Antibody substitutions against a single-stranded DNA-binding protein

The target, single-stranded DNA-binding protein from Chlamydiota, whose residues carry no prefix: MVALNKVMIAGRLTRKPELRKTPNGASVTDLLIALNREFTTSAGEKQQEVCFVDVVVWGRLAENCTNHLDISSPVLVEGRLQLDVWEGKEGDKRCKLRVAAERVQFLEKLDRKNSQEENDALAESYVLN

The starting antibody Fv, numbered sequentially along its heavy (H:) and light (L:) chains: VH: EVQLVQSGAEVKKPGESLKISCKGSGYDKYILGIAWVRQMPGKGLEWMGMIFPDLDIIRYSPSFQGQVTISADKSITTAYLQWSSLKASDTAMYYCARADPDLELSFAYWGQGTLVTVSS VL: DIVMTQTPLSSPVTLGQPASISCRSSQSLLDYNGDYALSWLQQRPGQPPRLLIYKGDERFSGVPDRFSGSGAGTDFTLKISRVEAEDVGVYYCMQTLGQRPTFGGGTKVEIK

Here is the predicted structure of the unmutated complex.
Amino acid sequence: MVALNKVMIAGRLTRKPELRKTPNGASVTDLLIALNREFTTSAGEKQQEVCFVDVVVWGRLAENCTNHLDISSPVLVEGRLQLDVWEGKEGDKRCKLRVAAERVQFLEKLDRKNSQEENDALAESYVLN
Amino acid sequence: EVQLVQSGAEVKKPGESLKISCKGSGYDKYILGIAWVRQMPGKGLEWMGMIFPDLDIIRYSPSFQGQVTISADKSITTAYLQWSSLKASDTAMYYCARADPDLELSFAYWGQGTLVTVSS
Amino acid sequence: DIVMTQTPLSSPVTLGQPASISCRSSQSLLDYNGDYALSWLQQRPGQPPRLLIYKGDERFSGVPDRFSGSGAGTDFTLKISRVEAEDVGVYYCMQTLGQRPTFGGGTKVEIK
Repeated sequence: MVALNKVMIAGRLTRKPELRKTPNGASVTDLLIALNREFTTSAGEKQQEVCFVDVVVWGRLAENCTNHLDISSPVLVEGRLQLDVWEGKEGDKRCKLRVAAERVQFLEKLDRKNSQEENDALAESYVLN
Repeated sequence: EVQLVQSGAEVKKPGESLKISCKGSGYDKYILGIAWVRQMPGKGLEWMGMIFPDLDIIRYSPSFQGQVTISADKSITTAYLQWSSLKASDTAMYYCARADPDLELSFAYWGQGTLVTVSS
Repeated sequence: DIVMTQTPLSSPVTLGQPASISCRSSQSLLDYNGDYALSWLQQRPGQPPRLLIYKGDERFSGVPDRFSGSGAGTDFTLKISRVEAEDVGVYYCMQTLGQRPTFGGGTKVEIK
């Protein structure tokens, strides 16, 4: 296995996702996911940083995301890294690293007593690319 | 539509405590950072720190760490900046601003400012 | 922390003439999303700051067309194509890449 590209992230949406259609009719949406990170500096101070990750979601999974997710919704995303490269207006080379989602798990208000409902939601959010 | 309304001007003596507020309206459905910015008389802008209430994250500038407390009450969409013991050097204008992730954390909306005067 | 250096410190301009303000960062402001984490703020006398430009070149809603941002990497420019009386004030660049926002020292725009 010389070509492994897998990402797992969990965080919260920064906005309600909006569904888009490509010219060919394919559904797509973008999730902007915020996650925090705690670390200790070389000077020994504890710090927090916020990481914002752009996730692209296709097809029925995109439709499910837009129907069920809103601002602050917690999610677990499994997917692959995708690098987009383009030339900016100044002729500068620009790139964007995003996650192409293969699975989105809705973590909204997990109740330990309702694990069966959680499993059903997970099954509905799974899509292989 | 989005507004940040700060509490009124304060005149205090050294050693007194103070808590000023920044109330948002226009409905904060987004995970937005609220930043506090100091402007000393005749000086530029200084970032003091930032809170993301929905993420339970508070960040302080190194210059202000331990000098002030930033907090929020999500139920009334209000952020706070607090001193336990004011100094004369705390005399300044204090702004709150919203940091928007969709705008690369740019400060898109600003409060009107709260003038704090600390004198004997 | 990322140091932001603005030039000039003061920019006296004749009404109707262009103004140009430079901002240089101590490191590239290109973020992981392919956007520049660079904003321009205007502070009119006696008023709070106001966002003009974000992502280096994007005009915020309600900002007149005479304001434009440009630049890449570490070098950014704010241009006012035709200065009006209401444009008097101090202009700041601000970076939000380094998890701790920092401001440039400010550039005062005033009418000759």

All structures and outcomes here come from computation, and none has been measured experimentally.

1. Problem: The starting design is the first template. What follows from changing L:tyrosine 32, which grazes Cys95, Lys96 and Leu97, to arginine? Solution: Computed binding is essentially unchanged, and the template stays. L:Arg32 forms a backbone-to-backbone hydrogen bond with Leu97, which apparently brings little net benefit.

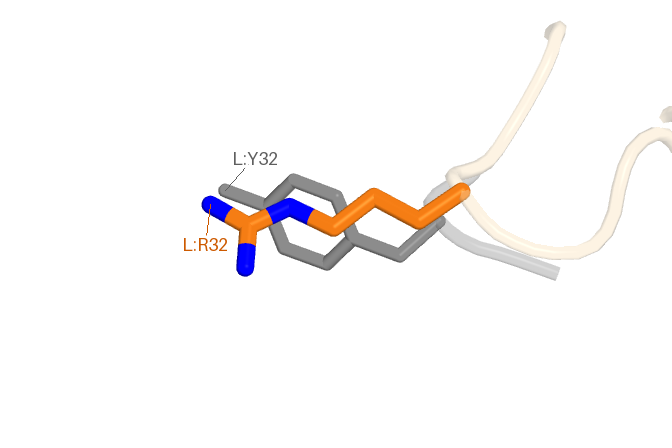
L:tyrosine 32 to arginine, with the old side chain gray and the new one orange; target residues, blue in close-ups, are too distant to appear here. Only one of the repeated predictions is pictured each time, with dashes for its possible hydrogen bonds; only those that persist from model to model count as bonds in the text.

2. Problem: H:isoleucine 57, resting against Asn36, Gln48 and Val50, changes to phenylalanine, as does the lightly engaged L:tyrosine 32. How does the complex respond? Solution: The pair is predicted to stabilize it and enters the template. H:Phe57 lies against Gln48 and Val50, while L:Phe32 remains peripheral. An aromatic ring may cover that target strand better, but neither substitution is tested alone.

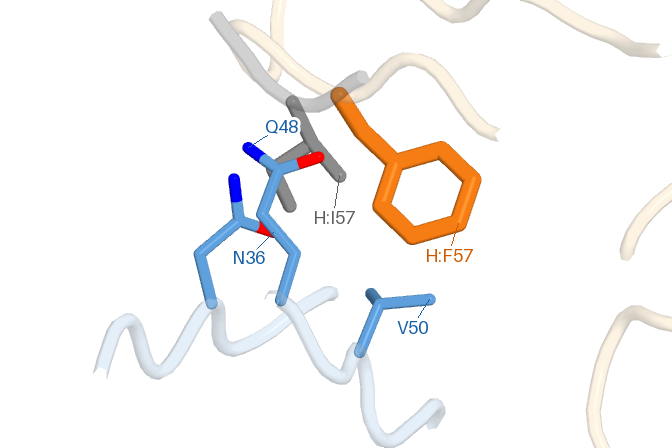
H:isoleucine 57 to phenylalanine, beside Asn36, Gln48 and Val50.

3. Problem: H:leucine 55 contacts Arg12 and Ala34, and its backbone hydrogen-bonds to Asn36; the backbone of H:isoleucine 58 bonds to Gln48. What if both change to serine? Solution: The modelled interface deteriorates sharply, and the template is kept. The antibody can no longer be placed reliably. Serine could make the same backbone bonds, so the likelier problem is losing hydrophobic bulk that covers the target or supports the loop.

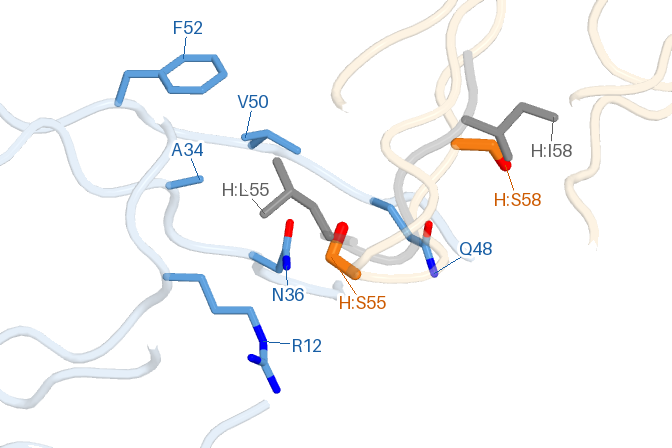
H:leucine 55 and H:isoleucine 58 to serine, near Arg12, Ala34, Asn36 and Gln48.

4. Problem: H:isoleucine 31 pairs backbones with Thr14 and touches Thr14 and Ser72. It changes to valine, while H:phenylalanine 57, on Gln48 and Val50, reverts to isoleucine. What is the effect? Solution: Computed binding goes down, so neither is retained. H:Val31 keeps the backbone bond and touches Thr14 and Ile71; H:Ile57 meets Asn36 and Val50. Despite some new packing elsewhere, H:Leu55 loses its bond to Asn36 and L:Asp35 its salt bridge to Arg94. Smaller side chains may seat the antibody differently.

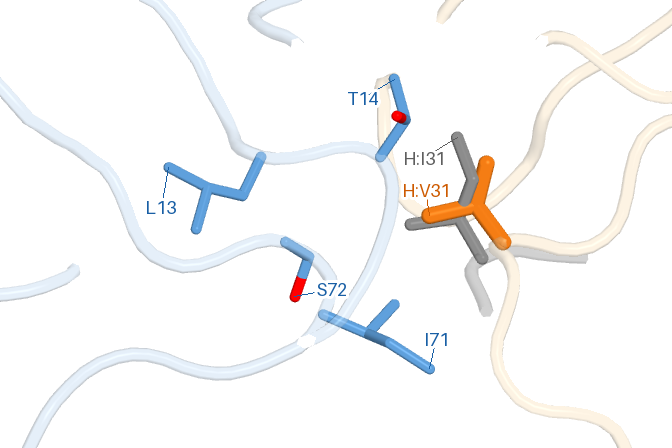
H:isoleucine 31 to valine, with Leu13, Thr14, Ile71 and Ser72.

5. Problem: H:lysine 29 has a backbone bond with Lys16 and a salt bridge to Glu18. What happens when it and H:isoleucine 31, against Thr14 and Ser72, both change to tyrosine? Solution: This is predicted to impair binding severely, and the template stands. No dependable structure emerges. A ring may crowd H:31, although the lost charge at H:29 could also matter.

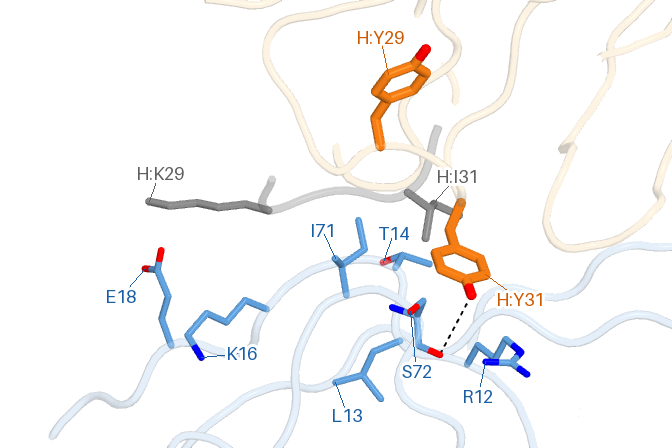
H:lysine 29 and H:isoleucine 31 to tyrosine, near Thr14, Lys16, Glu18 and Ser72.

6. Problem: This trial changes H:isoleucine 31, on Thr14 and Ser72, to serine, and H:aspartate 102, salt-bridged to Arg15, to glutamate. Which way does computed binding move? Solution: It goes down, and both substitutions are dropped. H:Ser31 hydrogen-bonds to the Thr14 backbone but lacks isoleucine's packing. H:Glu102 preserves the salt bridge and reaches Leu32, while H:Tyr30 and L:Asn33 lose packing. The missing nonpolar surface at H:31 is a plausible cause, though not an isolated one.

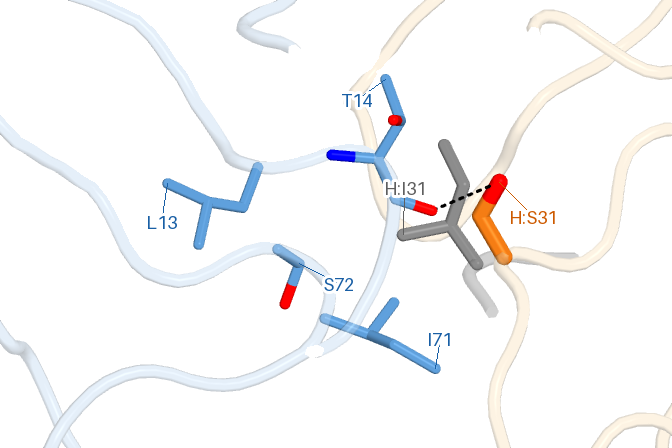
H:isoleucine 31 to serine, with Leu13, Thr14, Ile71 and Ser72.

7. Problem: H:tyrosine 30 leans on Arg15. What does changing it to threonine do? Solution: The substitution is expected to enhance affinity and joins the template. H:Thr30 only brushes Thr14, Arg15 and Ile71, and the L:Asp35 salt bridge to Arg94 disappears. These contacts do not explain the gain; perhaps a compact residue fits more easily beside the target's loops.

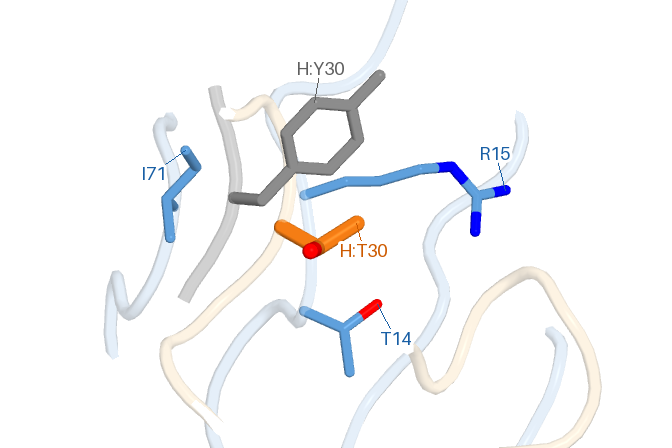
H:tyrosine 30 to threonine, beside Thr14, Arg15 and Ile71.

8. Problem: H:threonine 30, skimming Thr14, Arg15 and Ile71, changes to valine, and H:isoleucine 31, nestled among Thr14, Ile71 and Ser72, to histidine. How does this pair fare? Solution: It is predicted to destabilize the complex greatly and is discarded. The binding arrangement is too uncertain to assign contacts. As with tyrosine, a ring may fit poorly at H:31, but the hydroxyl removed at H:30 could contribute.

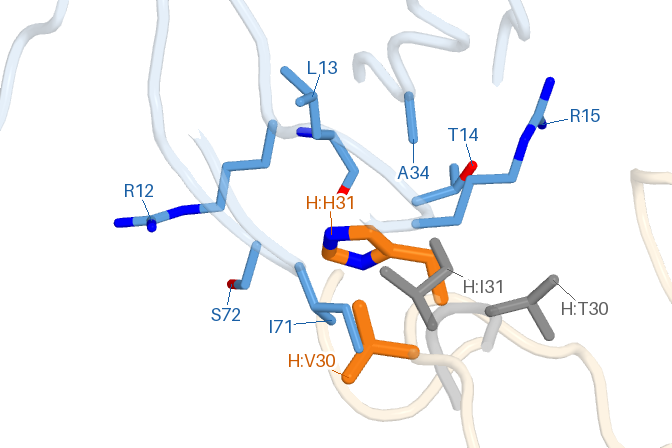
H:threonine 30 to valine and H:isoleucine 31 to histidine, near Thr14, Arg15, Ile71 and Ser72.

9. Problem: H:lysine 29 and H:threonine 30 now make only glancing contact around Thr14, Arg15 and Ile71. What if they change to tyrosine and glutamine, respectively? Solution: Computed binding goes down steeply, leaving the template in place. H:Tyr29 rests on Ile71, which H:Gln30 scarcely reaches, and H:Phe52 settles against the target's Phe52. However, H:Ile31 loses its Thr14 backbone bond and its packing with Ile71 and Ser72, suggesting that its neighbours help position it.

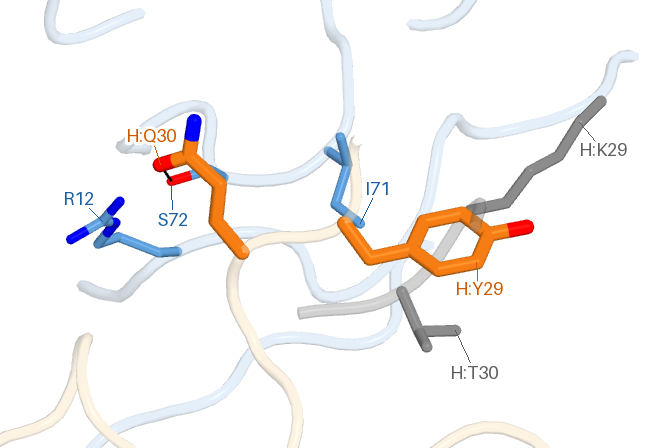
H:lysine 29 to tyrosine and H:threonine 30 to glutamine, with the old binder overlaid on the new pose near Arg12, Ile71 and Ser72.

10. Problem: H:aspartate 28, just touching Ile71, changes to serine. L:glutamine 99, which contacts Val50 and hydrogen-bonds to its backbone, changes to asparagine. What results? Solution: The modelled interface improves, and both are carried forward. H:Ser28 stays marginal, while L:Asn99 keeps the Val50 interactions and adds packing against Glu49. The shorter amide may suit this strand, though removing the charge at H:28 could also help.

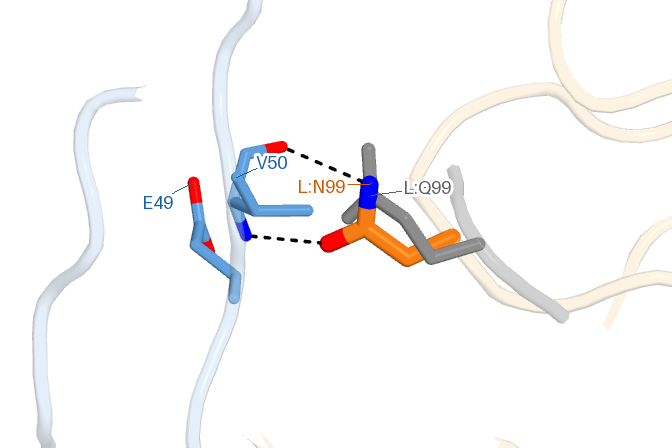
L:glutamine 99 to asparagine, beside Glu49 and Val50.

11. Problem: H:aspartate 54 touches Ser72 and bonds through its backbone to Arg12. Does changing it to glutamate matter? Solution: Predicted affinity holds about level, so the template remains. H:Glu54 keeps the Ser72 contact without the Arg12 bond, suggesting that this bond is not decisive.

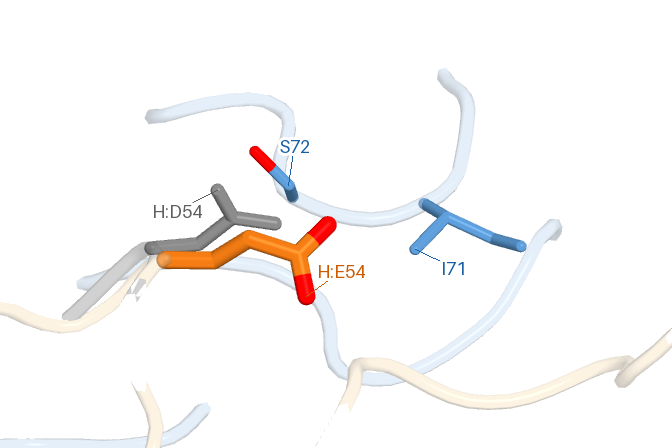
H:aspartate 54 to glutamate, beside Ile71 and Ser72.

12. Problem: H:aspartate 54, at Arg12 and Ser72, changes to asparagine, and H:leucine 55, at Arg12, Ala34 and Asn36, to tyrosine. What is expected? Solution: The pair is expected to reduce affinity drastically and is not adopted. There is no trustworthy model of the contacts. Together with trial 3, this hints that H:55 needs leucine's size and shape, although each trial includes another substitution.

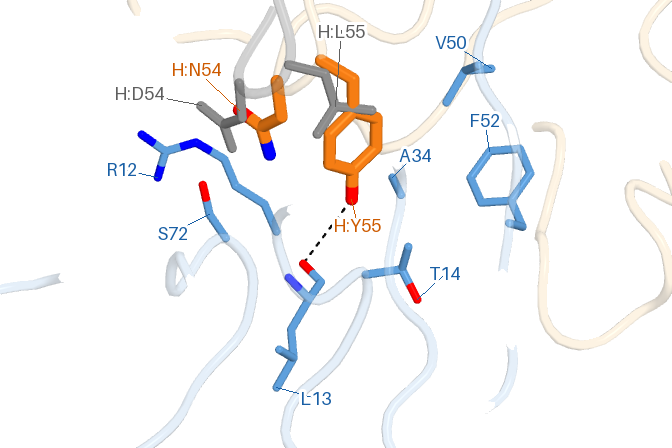
H:aspartate 54 to asparagine and H:leucine 55 to tyrosine, near Arg12, Ala34 and Ser72.

13. Problem: H:phenylalanine 52 lightly touches the target's Phe52. What comes of changing it to leucine? Solution: Computed binding hardly moves, and the template is unchanged. H:Leu52 has no persistent target contact, and L:Asn99 loses its packing against Glu49. The antibody's ring here seems to contribute little.

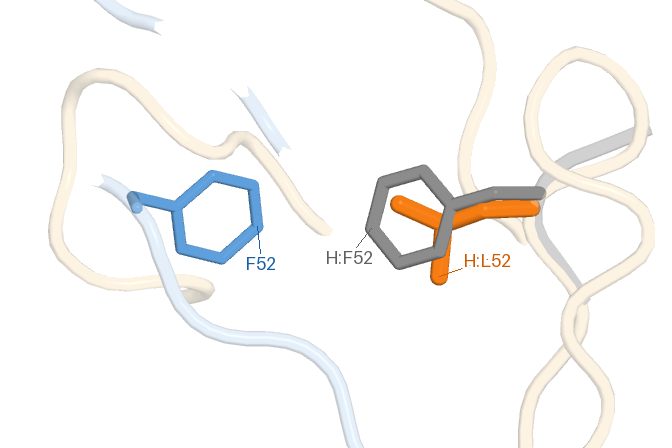
H:phenylalanine 52 to leucine, beside the target's Phe52.

14. Problem: L:aspartate 35, now only grazing Arg94, changes to glutamate, and L:aspartate 57, packed against and salt-bridged to Lys89, to serine. What is the net effect? Solution: The modelled interface is about as good as before, and neither is kept. L:Glu35 forms a salt bridge with Arg94, while L:Ser57 barely reaches Lys89. Elsewhere, L:Asn33 gains packing with Lys96 and L:Asn99 loses it with Glu49. The gains and losses may cancel.

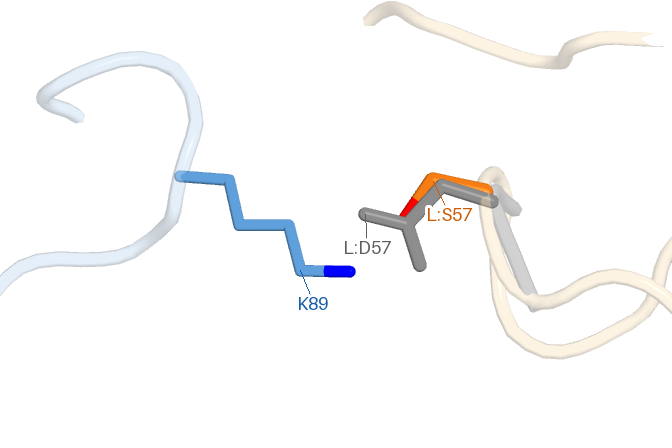
L:aspartate 57 to serine, beside Lys89.

The best design overall is the template from trial 10: VH: EVQLVQSGAEVKKPGESLKISCKGSGYSKTILGIAWVRQMPGKGLEWMGMIFPDLDFIRYSPSFQGQVTISADKSITTAYLQWSSLKASDTAMYYCARADPDLELSFAYWGQGTLVTVSS VL: DIVMTQTPLSSPVTLGQPASISCRSSQSLLDFNGDYALSWLQQRPGQPPRLLIYKGDERFSGVPDRFSGSGAGTDFTLKISRVEAEDVGVYYCMQTLGNRPTFGGGTKVEIK

It combines H:aspartate 28 to serine, H:tyrosine 30 to threonine, H:isoleucine 57 to phenylalanine, L:tyrosine 32 to phenylalanine and L:glutamine 99 to asparagine. Its interface is modelled with confidence, and its predicted binding is far better than the starting design's.

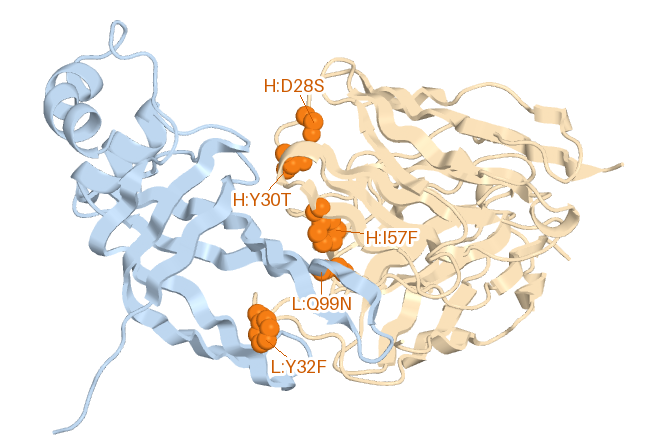
The whole final complex, with the target pale blue, the antibody pale orange and side chains that differ from the start as orange spheres.

The predictions favor aliphatic side chains at H:Ile31, against Thr14, Ile71 and Ser72, and at H:Leu55, against Arg12 and Ala34. Along the Gln48 to Val50 strand, they favor a design with aromatic H:Phe57, the short amide of L:Asn99 and backbone-mediated hydrogen bonds from H:Asp56, H:Ile58 and H:Arg59. Threonine is preferred to tyrosine at H:30, the only gain traced to a single substitution.

Around these positions, H:Pro101 and H:Leu105 cover the target's Phe52, and L:Tyr36 engages Asp92 and Arg94, though none of them is varied. Acidic H:Asp102 and L:Asp57 meet basic Arg15 and Lys89. L:32, H:52 and H:54 each tolerate an alternative. With the caution that the evidence comes from paired substitutions, the predictions argue against rings or smaller side chains at H:31 and H:55, and against bulkier neighbours at H:29 and H:30 that may draw H:Ile31 away from its contacts.